The binder covers a helical surface near the C-terminus of a toxin-antitoxin system protein from Bacillota, together with the acidic, tryptophan-bearing tail that follows it. All structures and outcomes here are computed, and no affinity has been measured.

Target sequence: MKIHFAYYNQYKNGIDIAFSDNTLLFLSCAEAEKNLHTTPNSQRLIDNLAIDNPLMYAALALDCELQAWADAMDEDWSS

Starting binder, an 89-residue minibinder: SSAEATILQIRLKAQVTGDKRISRLADRLAKRYGYDGNYEGTGLEYLDEEDMKELESIKNEKDPDKKSRRARKLLERGLKKLKERAKNN

In silico complex, binder last:
Amino acid sequence: MKIHFAYYNQYKNGIDIAFSDNTLLFLSCAEAEKNLHTTPNSQRLIDNLAIDNPLMYAALALDCELQAWADAMDEDWSS
Amino acid sequence: SSAEATILQIRLKAQVTGDKRISRLADRLAKRYGYDGNYEGTGLEYLDEEDMKELESIKNEKDPDKKSRRARKLLERGLKKLKERAKNN
Repeated sequence: MKIHFAYYNQYKNGIDIAFSDNTLLFLSCAEAEKNLHTTPNSQRLIDNLAIDNPLMYAALALDCELQAWADAMDEDWSS
Repeated sequence: SSAEATILQIRLKAQVTGDKRISRLADRLAKRYGYDGNYEGTGLEYLDEEDMKELESIKNEKDPDKKSRRARKLLERGLKKLKERAKNN
């Protein structure tokens, strides 16, 4: 089962997802981000990801990789 | 493309930090978006010999702010080269 399409729902602050088997899922951004450790910069990048590339956001969130992505895209490269 | 630039950034950060989570993320994203690049080695076509020497030097930088600043400058150089190669292909 793979994501057929996903788009940002500004009224619910989440991603509306349709899977290839016609399953529908709403992914709350608040819930997906609840336990993330972000900086102001990485949080801005997460917010923009949800709006600009909801497919990537949903794929990362469902695989529990938003934390690694936030760390990878942040300005601090010192580790 | 935007996805290609993002993957380059993630691959460079994995090299600079040594973080295997970030390295595996880069490989997964590259496969999902169909890019052939593999950061694993000297085969990263966007970086020349000087860039690779700077990358190795950055890995040994002790000042965290300077390390980040140098790494981001190296990324800017790589992104420029990626943009130039995209125009020629």

Binder helices 1 and 4 flank the target's W77, while helix 2 lies against target residues from M56 to A72. Each mutant is made from, and compared with, the best design so far, called the reference.

## Mutant 1: R72P

R72P, in binder helix 4, is predicted to leave binding essentially unchanged. Proline still touches target W77 but gives up the arginine's hydrogen bond to the target's E75 backbone, which therefore seems dispensable. The starting design remains the reference.

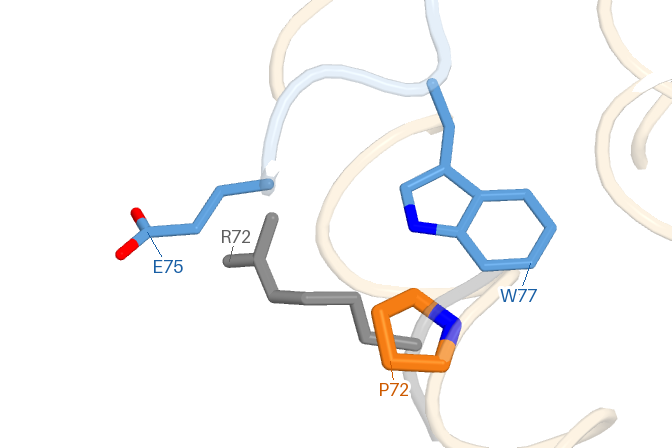
R72P near target E75 and W77, with the old side chain gray, the new one orange and target residues blue. Throughout, dashed lines are the polar contacts of just the one model drawn; the text counts only contacts that most of the models share.

## Mutant 2: A71G

A71G, also in helix 4, is predicted to improve binding and becomes the reference. The alanine rested against target W77, which glycine only grazes. Binder Q9 and T17 also lose contact with that ring, while binder R72 gains contact with target E75. Removing the methyl group may let the tail settle differently.

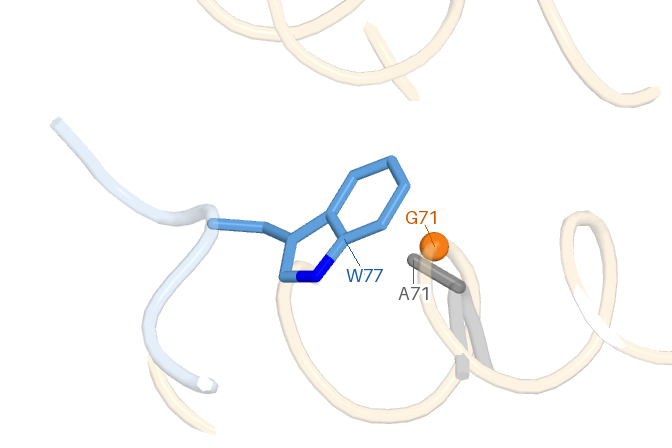
A71G beside target W77.

## Mutant 3: R32W

R32W, in helix 2, is predicted to impair binding and is set aside. Arginine only skimmed target A59 and D63, whereas tryptophan lies against the nonpolar L55, M56 and A59. However, binder Q9 and K13 lose hydrogen bonds to the backbone of target M73 and A72, respectively, which may outweigh the added packing.

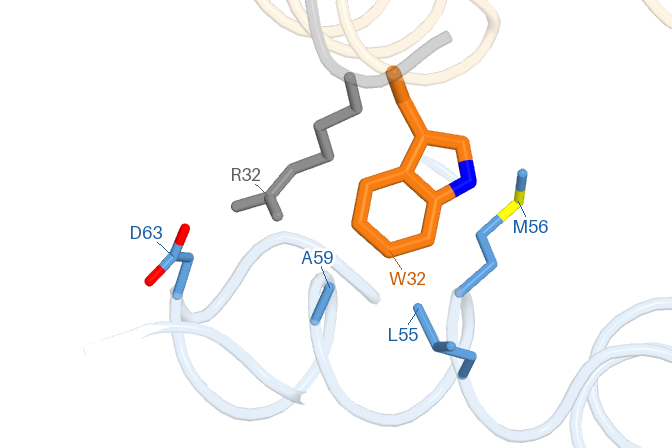
R32W with target L55, M56, A59 and D63.

## Mutant 4: E4L

With E4L, in helix 1, predicted binding stays about the same, and the reference stands. Neither side chain makes lasting contact with the target, although binder T17 regains its contact with target W77.

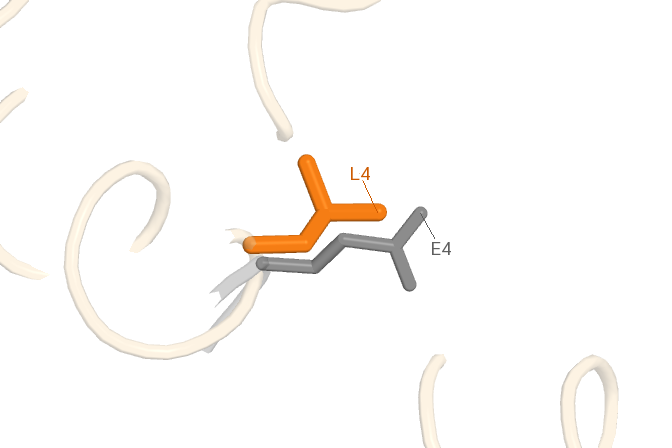
E4L, with no target residue close enough to be drawn.

## Mutant 5: R28E, R32K, S68V

Together, R28E, R32K and S68V are predicted to destabilize the complex severely, and are discarded. No reliable binding geometry emerges. R28E puts an acid where a salt bridge to target E65 stood, and valine lacks the hydroxyl with which binder S68 bonded to target D76. R32K alters only a marginal contact, but the individual effects cannot be separated.

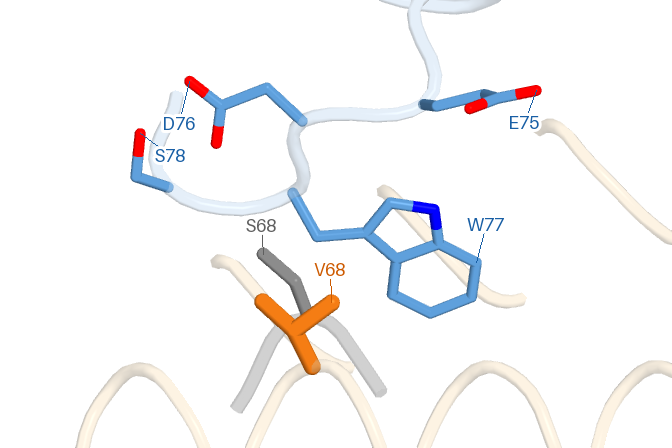
S68V near target E75, D76, W77 and S78.

## Mutant 6: K67R

K67R, in helix 4, is predicted to impair binding greatly and is not kept. Lysine brushed target W77 and S78, while arginine finds no steady partner. Binder T6 loses contact with target M73, and binder R72 its packing against target E75. These modest changes do not readily explain so large an effect.

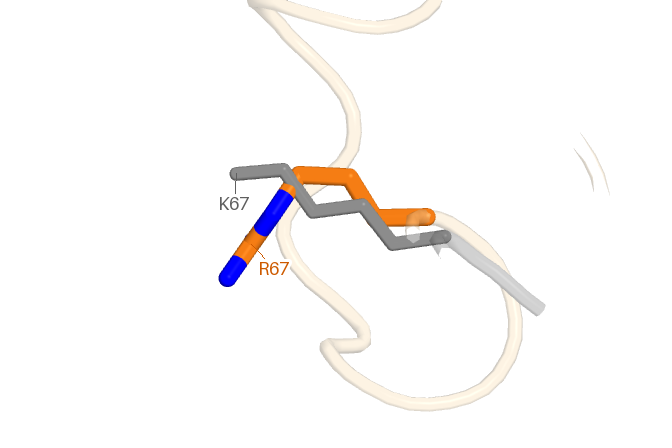
K67R, with the old binder laid onto the new pose and no target residue close enough to be drawn.

## Mutant 7: R21F

R21F, in helix 2, is predicted to destabilize the complex sharply, so the reference stays. The arginine lay against target A68 and formed a salt bridge with target D71. Phenylalanine cannot pair with a carboxylate, which may be why the mutant cannot be placed on the target with confidence.

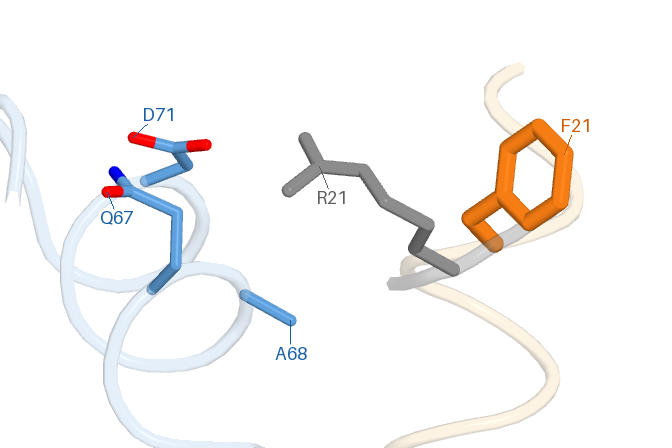
R21F near target Q67, A68 and D71.

## Mutant 8: I10L

The helix 1 mutation I10L is predicted to impair binding substantially and is dropped. Isoleucine touched target A72 and M73, but leucine keeps only M73. Binder R21 and L25 lose contact with target A68, and R21's salt bridge to target D71 breaks. Leucine's different branching may shift how helix 2 meets the target.

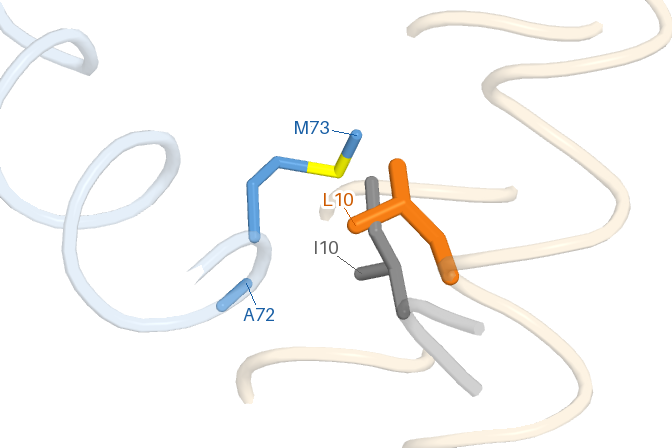
I10L beside target A72 and M73.

## Mutant 9: L12I, K67Y, R72Y

Combining L12I, K67Y and R72Y is predicted to destabilize the complex greatly, and none is retained. The binder has no trustworthy placement. All three original side chains bordered target W77, so new branching and aromatic bulk may crowd the tail, though no single mutation can be blamed.

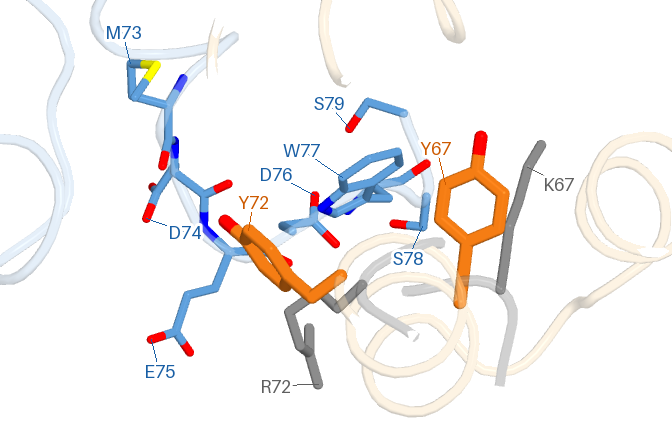
R72Y and K67Y laid onto the earlier design's pose, near target residues M73 to S79.

## Mutant 10: Q9A, R21E, S68L

Q9A, R21E and S68L are jointly predicted to impair binding severely, leaving the reference in place. How this mutant would sit is uncertain. It removes the side chains that hydrogen-bonded to the target's M73 backbone (Q9) and D76 (S68), and R21E sets a like charge opposite target D71. Any of these could contribute.

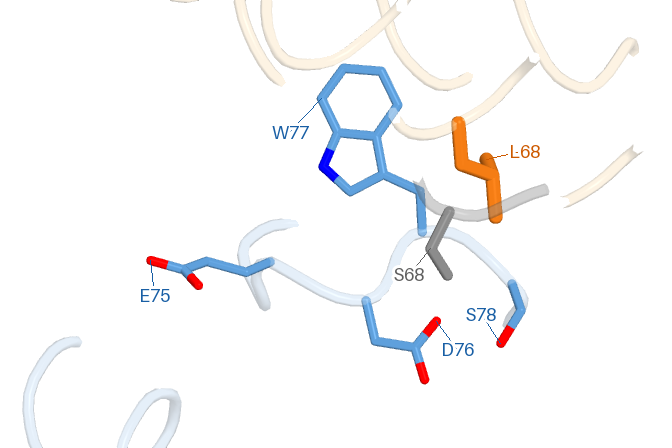
S68L near target E75, D76, W77 and S78.

## Mutant 11: I10A

I10A, in helix 1, is predicted to stabilize the complex and becomes the reference. Alanine only grazes target A72 and M73, where isoleucine packed, and binder Q9 gains a hydrogen bond to the target's A72 backbone. Binder R21 loses contact with target A68, as with I10L, but here keeps its salt bridge. A small side chain may let helix 1 approach the target backbone more favorably.

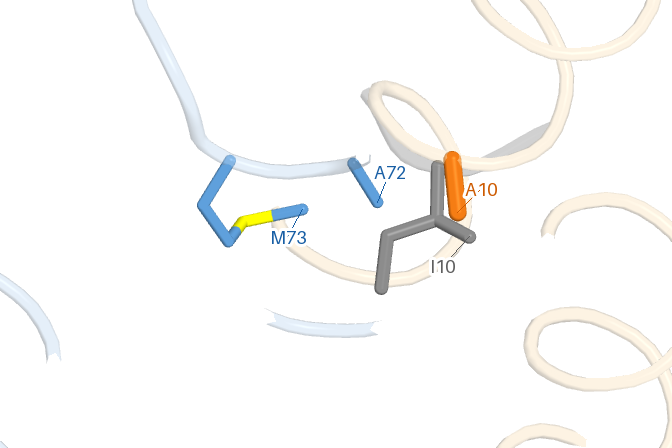
I10A beside target A72 and M73.

## Mutant 12: E4L, E40A, L82A

E4L, E40A and L82A together make little difference to predicted binding and are not carried forward. These binder positions, in helix 1, a loop and helix 4, have no persistent target contact before or after mutation.

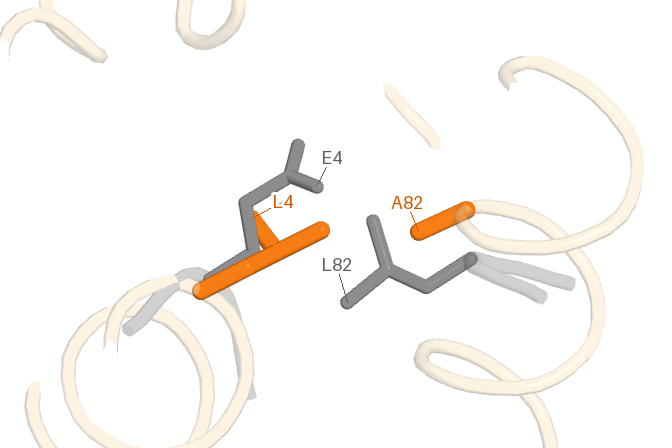
E4L and L82A, with no target residue close enough to be drawn.

## Mutant 13: L25Y

L25Y, in helix 2, is predicted to impair binding considerably and is rejected. Tyrosine keeps the leucine's contacts with target E65, A68 and W69 and also reaches A72. Yet binder T6 leaves target M73, K13 loses its hydrogen bond to the target's A72 backbone, and R28 loses a salt bridge to target D63. The larger ring may wedge the neighboring surfaces apart.

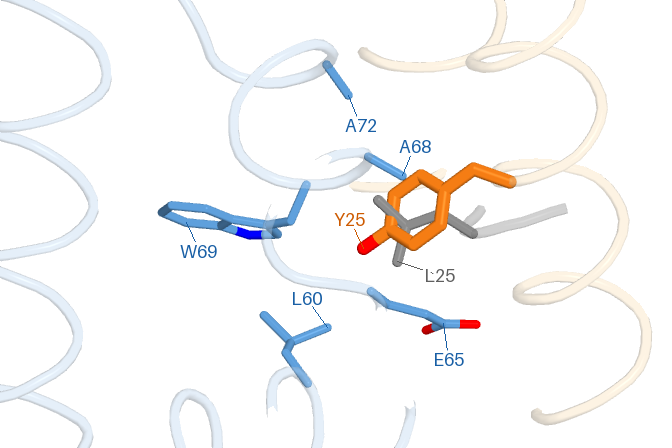
L25Y among target L60, E65, A68, W69 and A72.

## Mutant 14: L12N, I22V, R72E

The combination of L12N, I22V and R72E is predicted to destabilize the complex heavily and is not adopted. No dependable arrangement is found. L12N makes a partner of target W77 polar, I22V shortens a side chain that touched target D71 and A72, and R72E brings negative charge toward target E75. Their separate contributions are unknown.

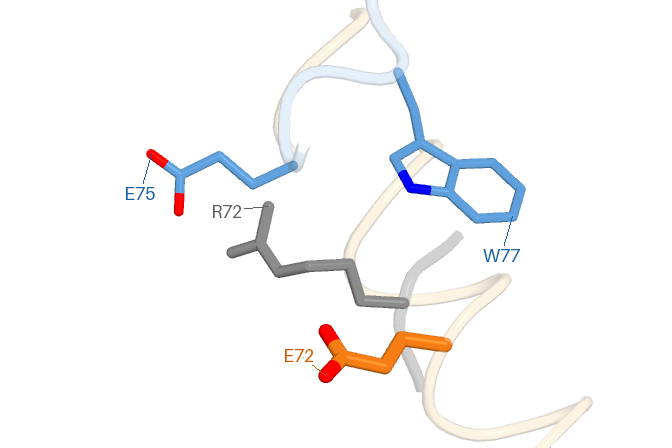
R72E laid onto the earlier design's pose, near target E75 and W77.

## Mutant 15: K67R

K67R, now in the background containing I10A, is predicted to impair binding, and the reference holds. Lysine and arginine both just brush target W77 and S78, so the contacts offer no explanation.

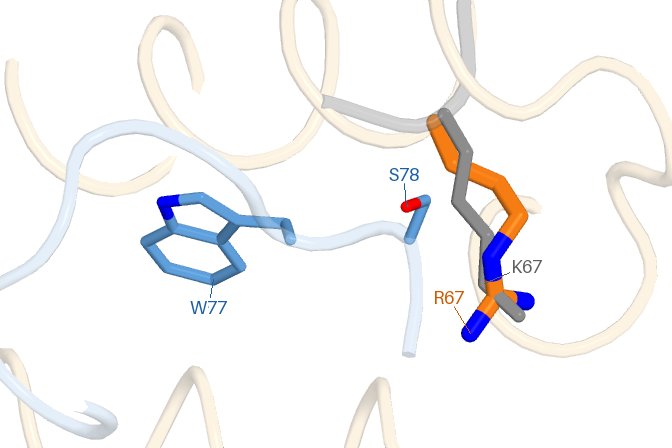
K67R beside target W77 and S78.

## Mutant 16: E4L, R32W, L82A

E4L, R32W and L82A are together predicted to improve binding, giving a new reference. Binder positions 4 and 82 stay clear of the target, while W32 replaces a glancing contact with packing against target L55, M56 and A59. Binder L29 gains contact with target M56, R21 regains target A68, and Q9 adds a hydrogen bond to the target's D74 backbone, although L25 leaves target E65.

Unlike in mutant 3, Q9 and K13 keep their backbone hydrogen bonds. I10A may help accommodate the tryptophan, but the accompanying mutations prevent crediting W32 alone.

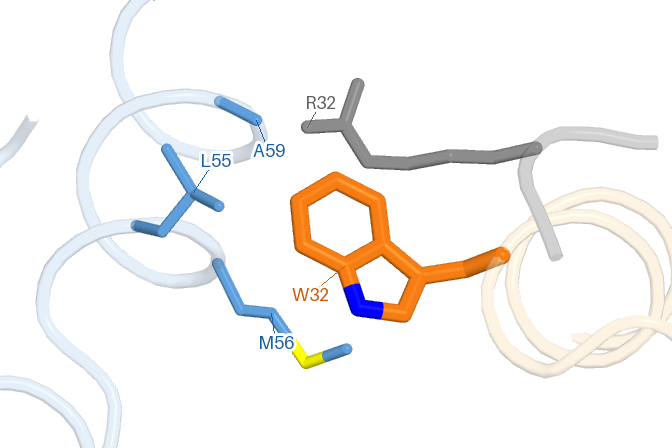
R32W with target L55, M56 and A59.

## Mutant 17: R72K

R72K, in helix 4, is predicted to have little effect on binding, and the reference is retained. Lysine forms a salt bridge with target E75 in place of arginine's backbone hydrogen bond to that residue and its packing against E75 and W77. The exchange appears roughly even.

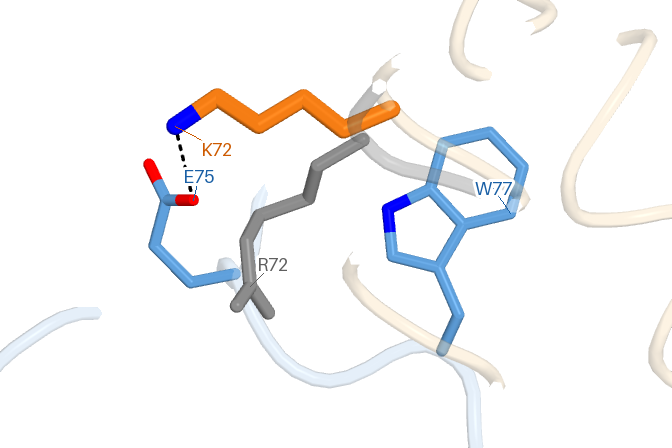
R72K near target E75 and W77.

## The final design and the target's preferences

The best design is mutant 16, carrying E4L, I10A, R32W, A71G and L82A. It is predicted to bind far better than the starting design, with a confidently modelled interface.

Final binder: SSALATILQARLKAQVTGDKRISRLADRLAKWYGYDGNYEGTGLEYLDEEDMKELESIKNEKDPDKKSRRGRKLLERGLKKAKERAKNN

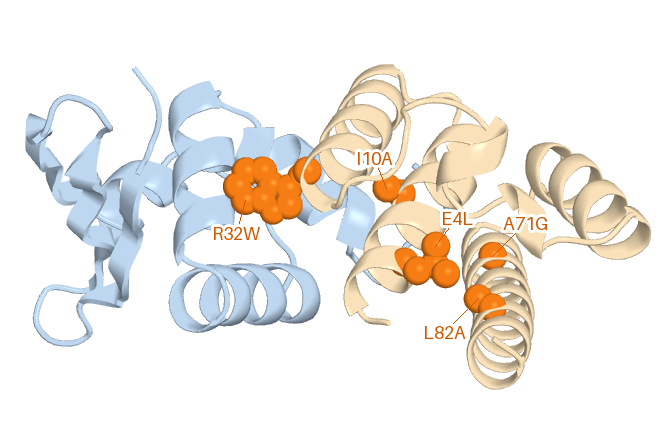
The final complex, with the target pale blue, the binder pale orange and side chains that differ from the start as orange spheres.

The predictions favor a binder that surrounds target W77 with the nonpolar L12, V16 and L75 and the aliphatic stem of K13. Binder Q9 and K13 supply hydrogen bonds to the target backbone between D71 and D76, and the small, polar S68 bonds to target D76 and W77. Along helix 2, R21 pairs with target D71 and R28 with target D63 and E65. Binder I22 and L25 cover target A68, W69 and A72, while L29, W32 and Y33 cover the patch around target M56, though tryptophan's value depends on the background.

Small residues are favored at binder positions 10 (alanine) and 71 (glycine), whereas position 72 tolerates lysine or proline in the backgrounds tried. The predictions disfavor leucine at binder position 10, phenylalanine at 21, tyrosine at 25 and arginine at 67. With less certainty, since the evidence comes from combined mutations, they also disfavor acids facing the target's carboxylates and hydrophobic replacements for binder S68.